# A minibinder against a bacterial RES family NAD+ phosphorylase

The target was a bacterial RES family NAD+ phosphorylase, or possibly one domain of it.

Target sequence: MPQYLRDRASSTEGSKLYGGRYNTKGAFGALYCGERPGVCSAELRKATAGRTLAPFVLASLRVKLQRVLDLTDRTVLRRLGVWSKDLVSPDWTLTQDLGRLAREAGFEALLVPSAAAPGRNLVIFPDHLDPASSVQLRAVKPVRI

Starting binder sequence: MKNLSLKEKLKILAENAKKIDGTFFHLVPLSKAPTTEEEKKELLKELGPFVDVDVDDVDWNPDFDDD

In silico complex, binder last:
């Protein structure tokens, strides 16, 4: 396993530089993961409008987290006054506010619905991990996109 | 939580937050790794057999790990 792949599998440089659905550009980095490989490919295809710009590898991560905000739980959404349809909207204002405020409140990650496919994404804030938490690269495989 | 701000609601929810222990996946671009397309192709072959990411039954077998 080349060291630069290990470094890149947990890197948030791109998400910090360009922003994402749950993190405002330049504010903090977030690691966007899918619960299955198909979610990851669908999110990539949506983000690139179907254009392949570079070779990819699929990274498998073992994730142990202590404080996760589950935005797929309808009770949680009701308590927050948040509609599930707004989590997959092309307007990122609410979702970026949720990411910022959840991170500030001490959450290590968000569990969210995918905007691209059935399934969930895990959005991790690596700079806010509990000492007992971990994100560990288990394997990488070359993929067809 | 009727008159609480979103920030205040999140602080309350953080007191009994969900834990996660499981496997998740991330796509890693190779755009800044090897300097040529030939080098990128060679590296991808060394990483193991080609995986179709649209198939959820892909076996993440430890046989692809370096021993």
């Amino acid at each position: 396993m080349p060291q630069y792949l290990r470094d890149r599998a947990s890197s948030t440089e791109g998400s910090k530089l360009y922003g994402g659905r749950y993190n405002t550009k330049g504010a903090f980095g977030a690691l966007y993961c899918g619960e299955r490989p198909g979610v990851c490919s669908a999110e990539l295809r949506k983000a690139t409008a179907g254009r392949t710009l570079a070779p990819f590898v699929l990274a498998s991560l073992r994730v142990k987290l202590q404080r996760v905000l589950d935005l797929t739980d309808r009770t949680v959404l009701r308590r927050l006054g948040v509609w599930s349809k707004d989590l997959v909207s092309p307007d990122w204002t609410l979702t970026q506010d949720l990411g910022r405020l959840a991170r500030e409140a001490g959450f290590e990650a968000l569990l969210v619905p995918s905007a691209a496919a059935p399934g969930r994404n895990l959005v991790i804030f690596p700079d806010h991990l509990d000492p007992a938490s971990s994100v560990q690269l288990r394997a990488v495989k070359p993929v067809r996109i | 939580m009727k008159n609480l701000s979103l920030k205040e609601k999140l602080k309350i929810l953080a007191e009994n937050a969900k834990k996660i222990d499981g496997t998740f996946f991330h796509l890693v671009p190779l755009s800044k790794a090897p300097t040529t397309e030939e080098e990128k192709k060679e590296l991808l072959k060394e990483l193991g057999p080609f995986v179709d990411v649209d198939v959820d039954d892909v076996d993440w077998n430890p046989d692809f790990d370096d021993d």

All structures and outcomes described here were computed, and none was confirmed by experiment.

## The binder's strand

Step 1 combined I12Y and F24L. Binder I12, in the first helix, only grazed target R79, while binder F24, in the strand, lay against target E35, V63 and L122 and paired its backbone with L61. Carrying both edits, the binder formed a predicted interaction that about matched that of the parent sequence, the best design so far, and the edits were dropped. Y12 stayed peripheral, and L24 kept the phenylalanine's contacts while adding target C33, suggesting that this pocket did not require an aromatic ring.

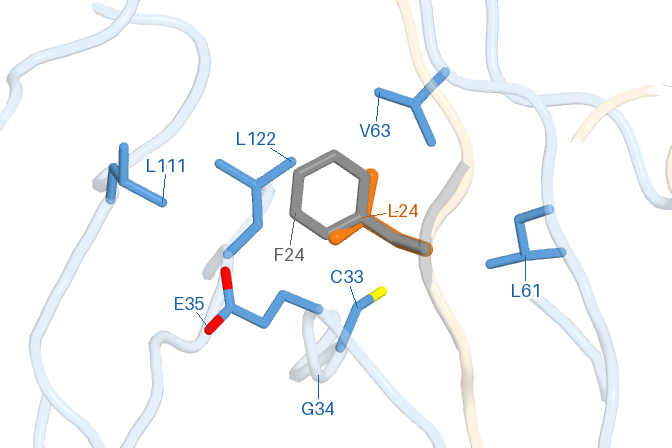
F24L beside target C33, E35, V63 and L122, with the old side chain in gray, the new one in orange and target residues in blue. Only one of the repeated predictions is pictured each time, with dashes for its possible hydrogen bonds; the description keeps to bonds found in a majority of the models.

Step 2 made D21M, T23V and F24H. Binder D21 had formed a salt bridge with target R62 and touched K64, while binder T23 made only glancing contact next to the pocket-bound F24. The set was predicted to be neutral for binding and was not kept. M21 lost the salt bridge, V23 remained marginal, and H24 stayed at the pocket but lost target V63. Neither lost contact appeared essential.

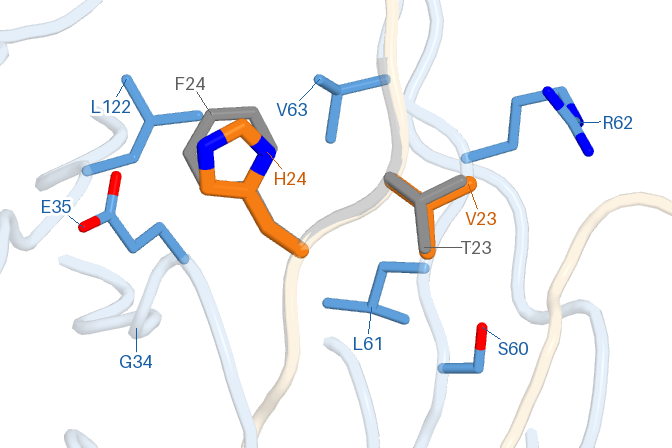
F24H and T23V near target E35, L61, R62 and L122.

## The first helix and the target's hydrophobic patch

Step 3 introduced L10E and A14E. Binder L10 had nestled among target L69, L80, L101 and F107, and binder A14 had also touched F107. The pair weakened predicted binding and was discarded. E14 formed a salt bridge with target R67, but E10 found no steady partner, and binder L6 lost target L80, L98 and L101. The cost of burying a carboxylate among leucines probably unseated the helix, although neither edit was tested alone.

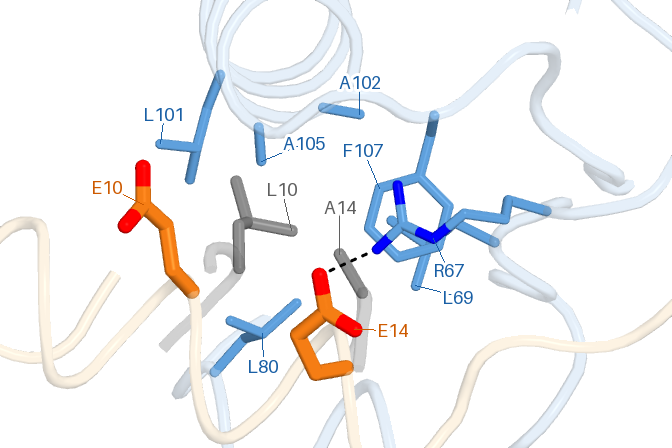
L10E and A14E facing target R67, L69, L80, L101 and F107.

Step 4 made K9R, L10M and L27A. Binder K9 had rested on target L80, beside the patch held by binder L10. In the strand, binder L27 had contacted target C40, L44, F56, L58 and I145. Against the target, these edits made for an essentially unchanged binder in the prediction, and the parent sequence stood. R9 hydrogen-bonded to the backbone of target R79, M10 exchanged target F107 for L98 and A102, and A27 retained only target L44. Either the lost packing mattered little or the helix edits offset it.

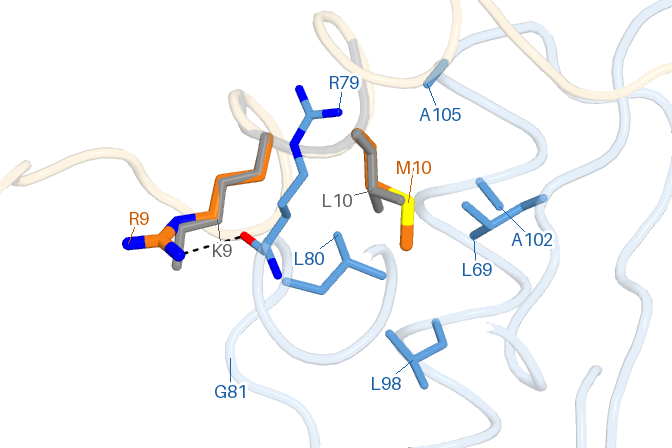
L10M and K9R among target L69, R79, L80, L98 and A102.

Step 5 brought together L10K, I20L and S31Y. Binder L10 had occupied the hydrophobic patch, binder I20 had touched target V68 and paired with the L65 backbone, and binder S31 had skimmed target A54. The combination was expected to weaken binding and was rejected. L20 added target L122 and Y31 stayed marginal, but K10 kept only target L101, and binder L6 again lost its leucine partners. The resemblance to step 3 suggested that the patch disfavored charge of either sign.

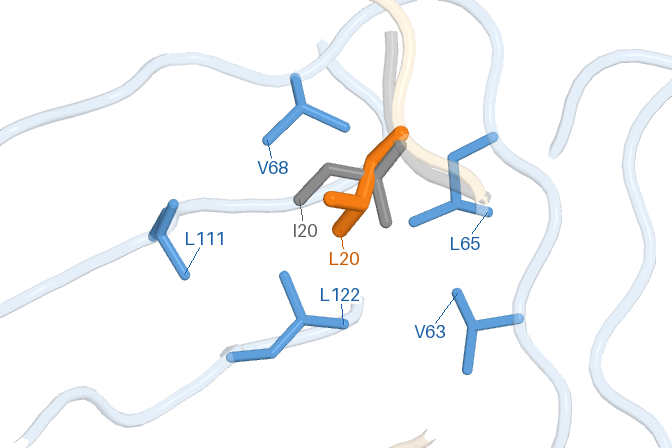
I20L beside target V63, L65, V68 and L122.

Step 6 paired L10M, in the same patch, with K32R, at a loop lysine that had brushed target R8. With these edits, the modelled interaction was about as strong as that of the parent sequence, which was retained. M10 again reached target L69, L80, L98, L101 and A102, while R32 made no lasting contact. Methionine, flexible and nonpolar, seemed an adequate substitute for leucine.

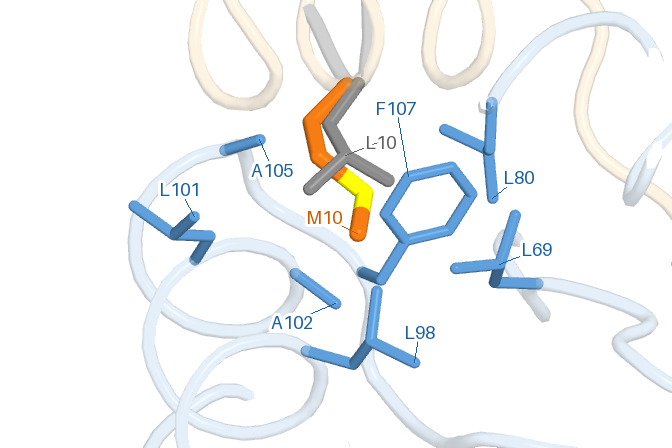
L10M surrounded by target L69, L80, L98, L101 and A102.

## The pocket at target V63 and its surroundings

Step 7 made K18S and F24E. Binder K18 had formed a salt bridge with target D70 and a backbone hydrogen bond with V68, and binder F24 had filled the pocket at target V63 and L122. The pair was predicted to be favorable for binding, and this design became the parent sequence.

S18 kept only the backbone bond. E24 left the pocket for target S60, and the strand slipped by one residue, changing its register, or alignment with the target strand. Binder F25 now entered the pocket, touching target C33, G34, E35, V63, L111 and L122, and binder H26 took the former place of F25. Binder I20 gained packing against target V63, L65 and L122. Glutamate's reluctance to be buried plausibly drove the slip, though its effect was not separated from that of K18S.

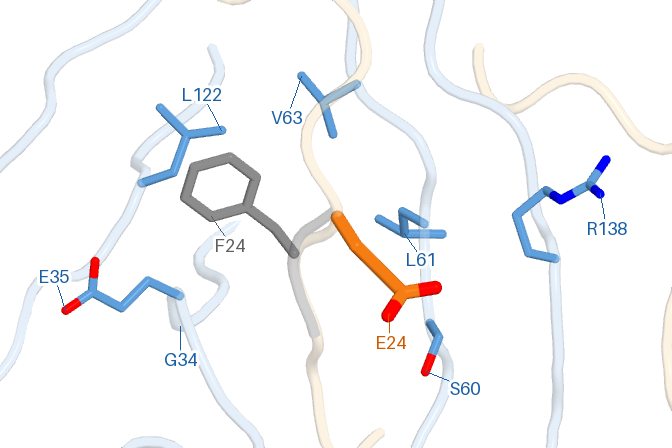
F24E with target S60, L61, V63 and L122.

Step 8 tested F25I, D59Q and P62A. Binder F25 had held the pocket. In the binder's tail, D59 had paired with the backbone of target R138 and V140, and P62 had lightly met target V140 and P142. The edits greatly weakened predicted binding and were discarded. I25 moved back toward target R36 and P37, binder E24 came against target C33, and neither Q59 nor A62 held a steady contact. A return to the old register, now with glutamate at the pocket, may have compounded the loss of tail pairing.

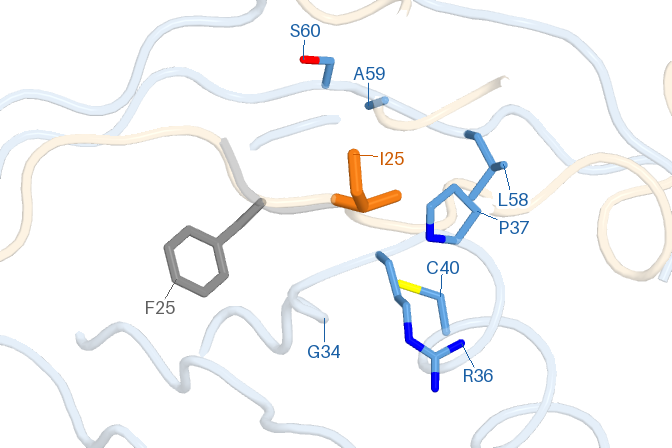
F25I near target G34, R36, P37, C40 and L58.

Step 9 combined K9R, S31D and D63R. Binder K9 had leaned on target L80, whereas binder S31 had only grazed target F56 and V57, and binder D63 target P142. These edits made for a worse predicted binder against the target and were not kept. R9 again bonded to the backbone of target R79, D31 and R63 remained peripheral, and binder L27 and L30 lost target C33 and L5, respectively. These small changes did not clearly explain the decline.

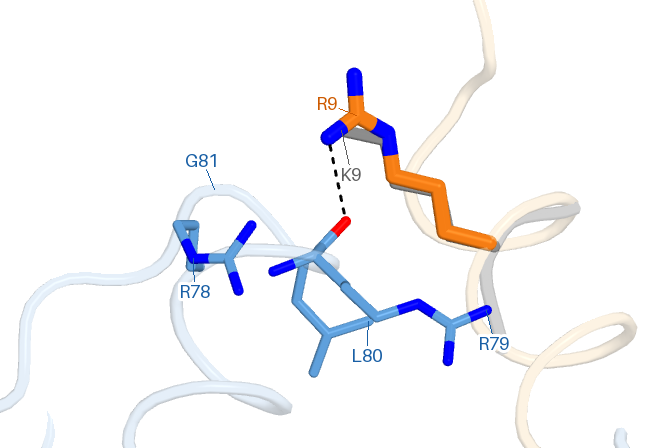
K9R alongside target R78, R79, L80 and G81.

Step 10 made E24D, H26Y and W60F. Binder E24 had touched target S60, binder H26 had hydrogen-bonded to that serine while lying against target R36, P37 and L58, and binder W60 had covered target V140. The set was expected to weaken binding, so the parent sequence stood. D24 gained a salt bridge with target R62 and F60 kept target V140, while Y26 stayed in place without the bond to the serine. Losing that bond was one possible cause.

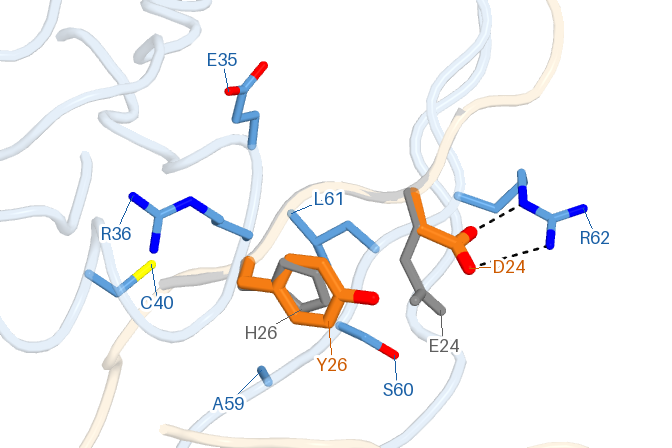
H26Y and E24D near target E35, R36, S60 and R62.

Step 11 introduced E24I, F25S and V58A. Binder E24 had sat outside the pocket and F25 inside it, while binder V58 had contacted target L137. Carrying these edits, the binder formed a weaker predicted interaction than the parent sequence, and they were dropped. I24 claimed the pocket, S25 moved to target G34 and P37, and A58 lost contact. Placing the hydrophobic side chain at position 24 instead of 25 probably restored the starting register.

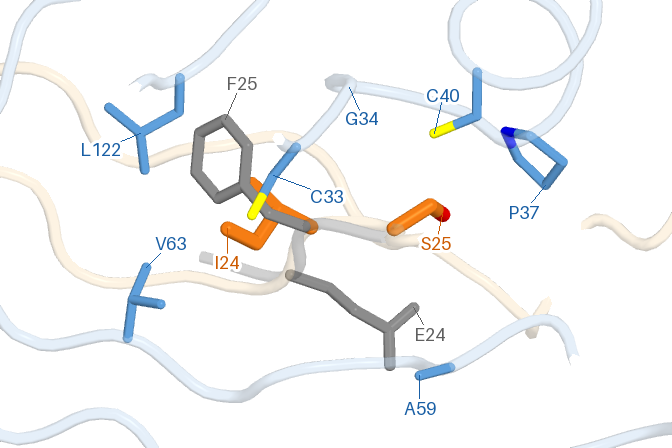
F25S and E24I with target C33, G34, P37, V63 and L122.

## The strand and its flanking loops

Step 12 made A17F, K19Q and A33W. Binder A17 had touched target R67 and F107, binder K19 had lain on target Q66, and binder A33 had scarcely reached target V57. The combination was predicted to be strongly unfavorable for binding and was rejected. F17 kept the same partners, Q19 added a hydrogen bond to Q66, and W33 reached target Y4, L5, R8 and V57. However, the binder shifted, and its P29, L30 and L43 lost contacts. The bulky rings may have gained local packing at the expense of the overall fit.

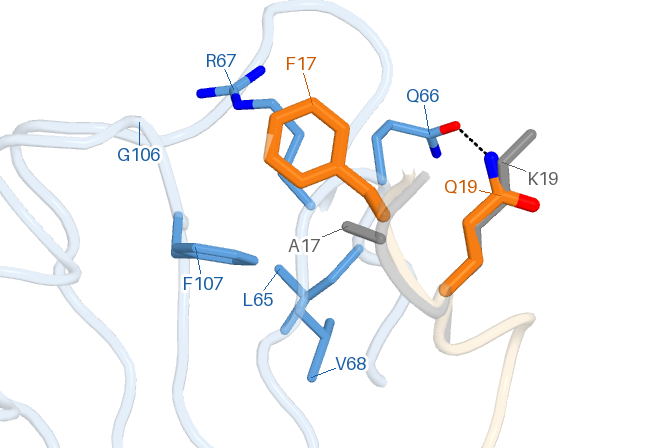
A17F and K19Q beside target Q66, R67 and F107.

Step 13 paired T23V with H26F. Binder T23 had made a backbone hydrogen bond with target V63, and binder H26 had bonded to target G34 and S60. The pair weakened computed binding and was set aside. V23 lost its backbone pairing, F26 moved to target R8, A9, A59 and L61, and binder F25 lost its bond to target L61. The strand appeared to have slipped back, perhaps because phenylalanine could not replace histidine's polar contact.

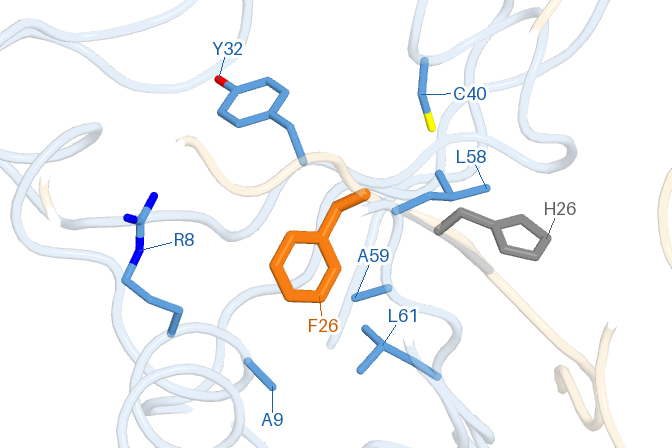
H26F among target R8, A9, A59 and L61.

Step 14 tested E24M and N61Q. Binder E24 had rested on target S60, and binder N61 had lain loosely near target V140, K141 and P142. Against the target, the edits made for a worse binder in the prediction and were not carried forward. Q61 merely brushed target A139, but M24 entered the pocket and paired with target L61, while binder I20 and T23 lost target V63. As in step 11, a hydrophobic residue at position 24 seemed to pull the strand into its old register, here even with F25 present.

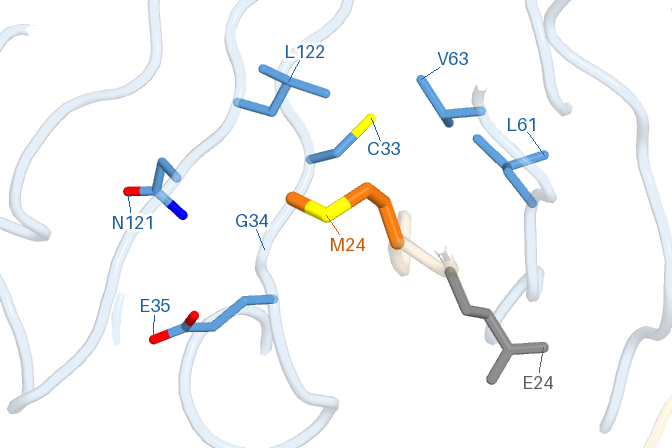
E24M with target C33, E35, L61, V63 and L122.

## The strand and the C-terminal tail

Step 15 made S18K, H26L and N61D. Binder S18 had paired with target V68, binder H26 had bonded to target G34 and S60, and binder N61 had hovered near target V140. The set was expected to weaken binding and was dropped. K18 recovered the salt bridge with target D70, but L26 lost the histidine's hydrogen bonds and close packing, and D61 remained marginal. Every replacement of H26 had accompanied a decline, suggesting a real role for it, although none was made alone.

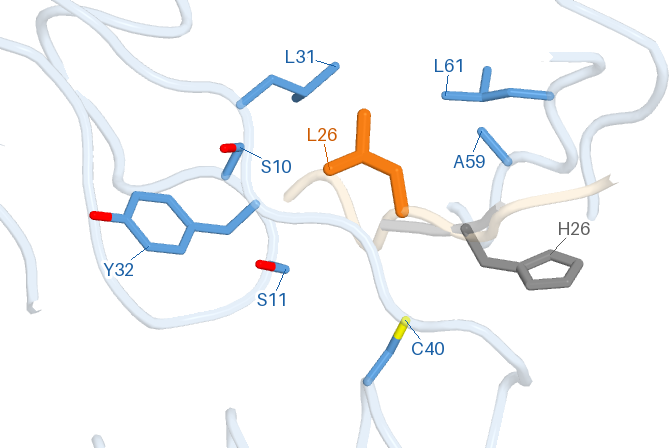
H26L near target L31, Y32, C40 and A59.

Step 16 combined P29M, D59E and N61D. Binder P29 had rested against target V57, binder D59 had paired with target R138 and V140, and binder N61 had made only slight contact nearby. Carrying these edits, the binder formed a stronger predicted interaction than the parent sequence, and all were kept.

M29 formed a backbone hydrogen bond with target V57, and binder S31 gained backbone pairing with target P55. Proline lacks an amide hydrogen, so replacing it plausibly let the strand pairing extend. E59 preserved the aspartate's contacts, while D61 bonded to the backbone of target V140 and touched K141. The gain could have come from the strand, the tail or both.

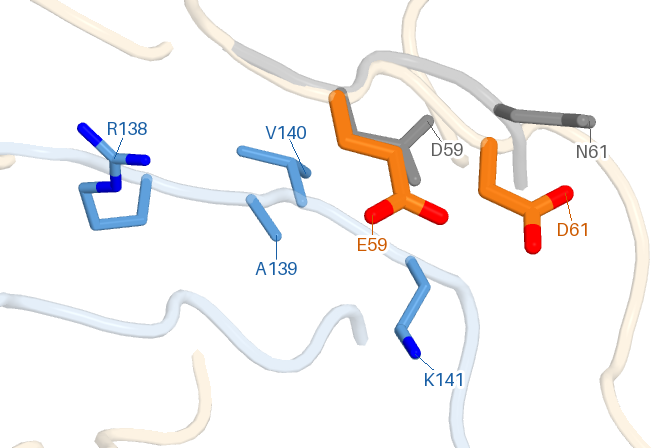
D59E and N61D along target R138, A139, V140 and K141.

## The whole interface

The best design carried K18S, F24E, P29M, D59E and N61D, and was predicted to bind far better than the starting design.

Final binder sequence: MKNLSLKEKLKILAENASKIDGTEFHLVMLSKAPTTEEEKKELLKELGPFVDVDVDDVEWDPDFDDD

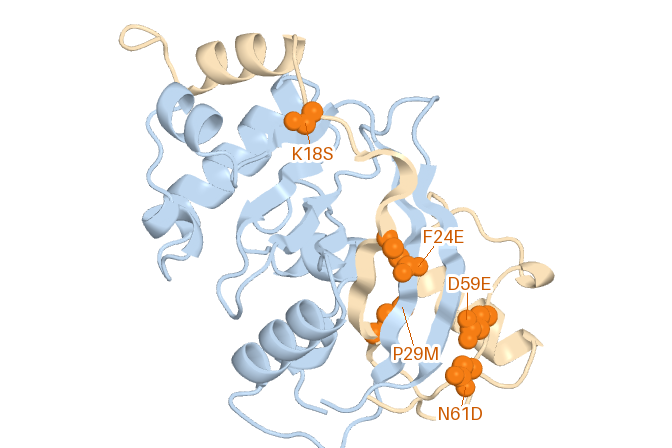
The final complex, with the target in pale blue, the binder in pale orange and side chains that differ from the start as orange spheres.

The predictions favored a binder strand paired along target P55 to L65 in a particular register. That arrangement placed binder F25 in the pocket at target V63 and L122, left a glutamate outside it at binder position 24, and let binder H26 hydrogen-bond to target S60. An aliphatic side chain at binder position 20 added packing, and a residue other than proline at 29 appeared to extend the pairing. The first helix presented leucine at position 6 and leucine or methionine at 10 to target L80 and L101. In the tail, binder E59 and D61 held target R138 to K141 largely through the backbone.

Because edits came in groups, these preferences remained inferences. The predictions disfavored charge at binder position 10, bulky rings at 17 and 33 together and, once the strand had slipped, a hydrophobic residue at 24 or the replacement of F25 or H26. Added salt bridges did not rescue designs that lost hydrophobic packing or backbone pairing.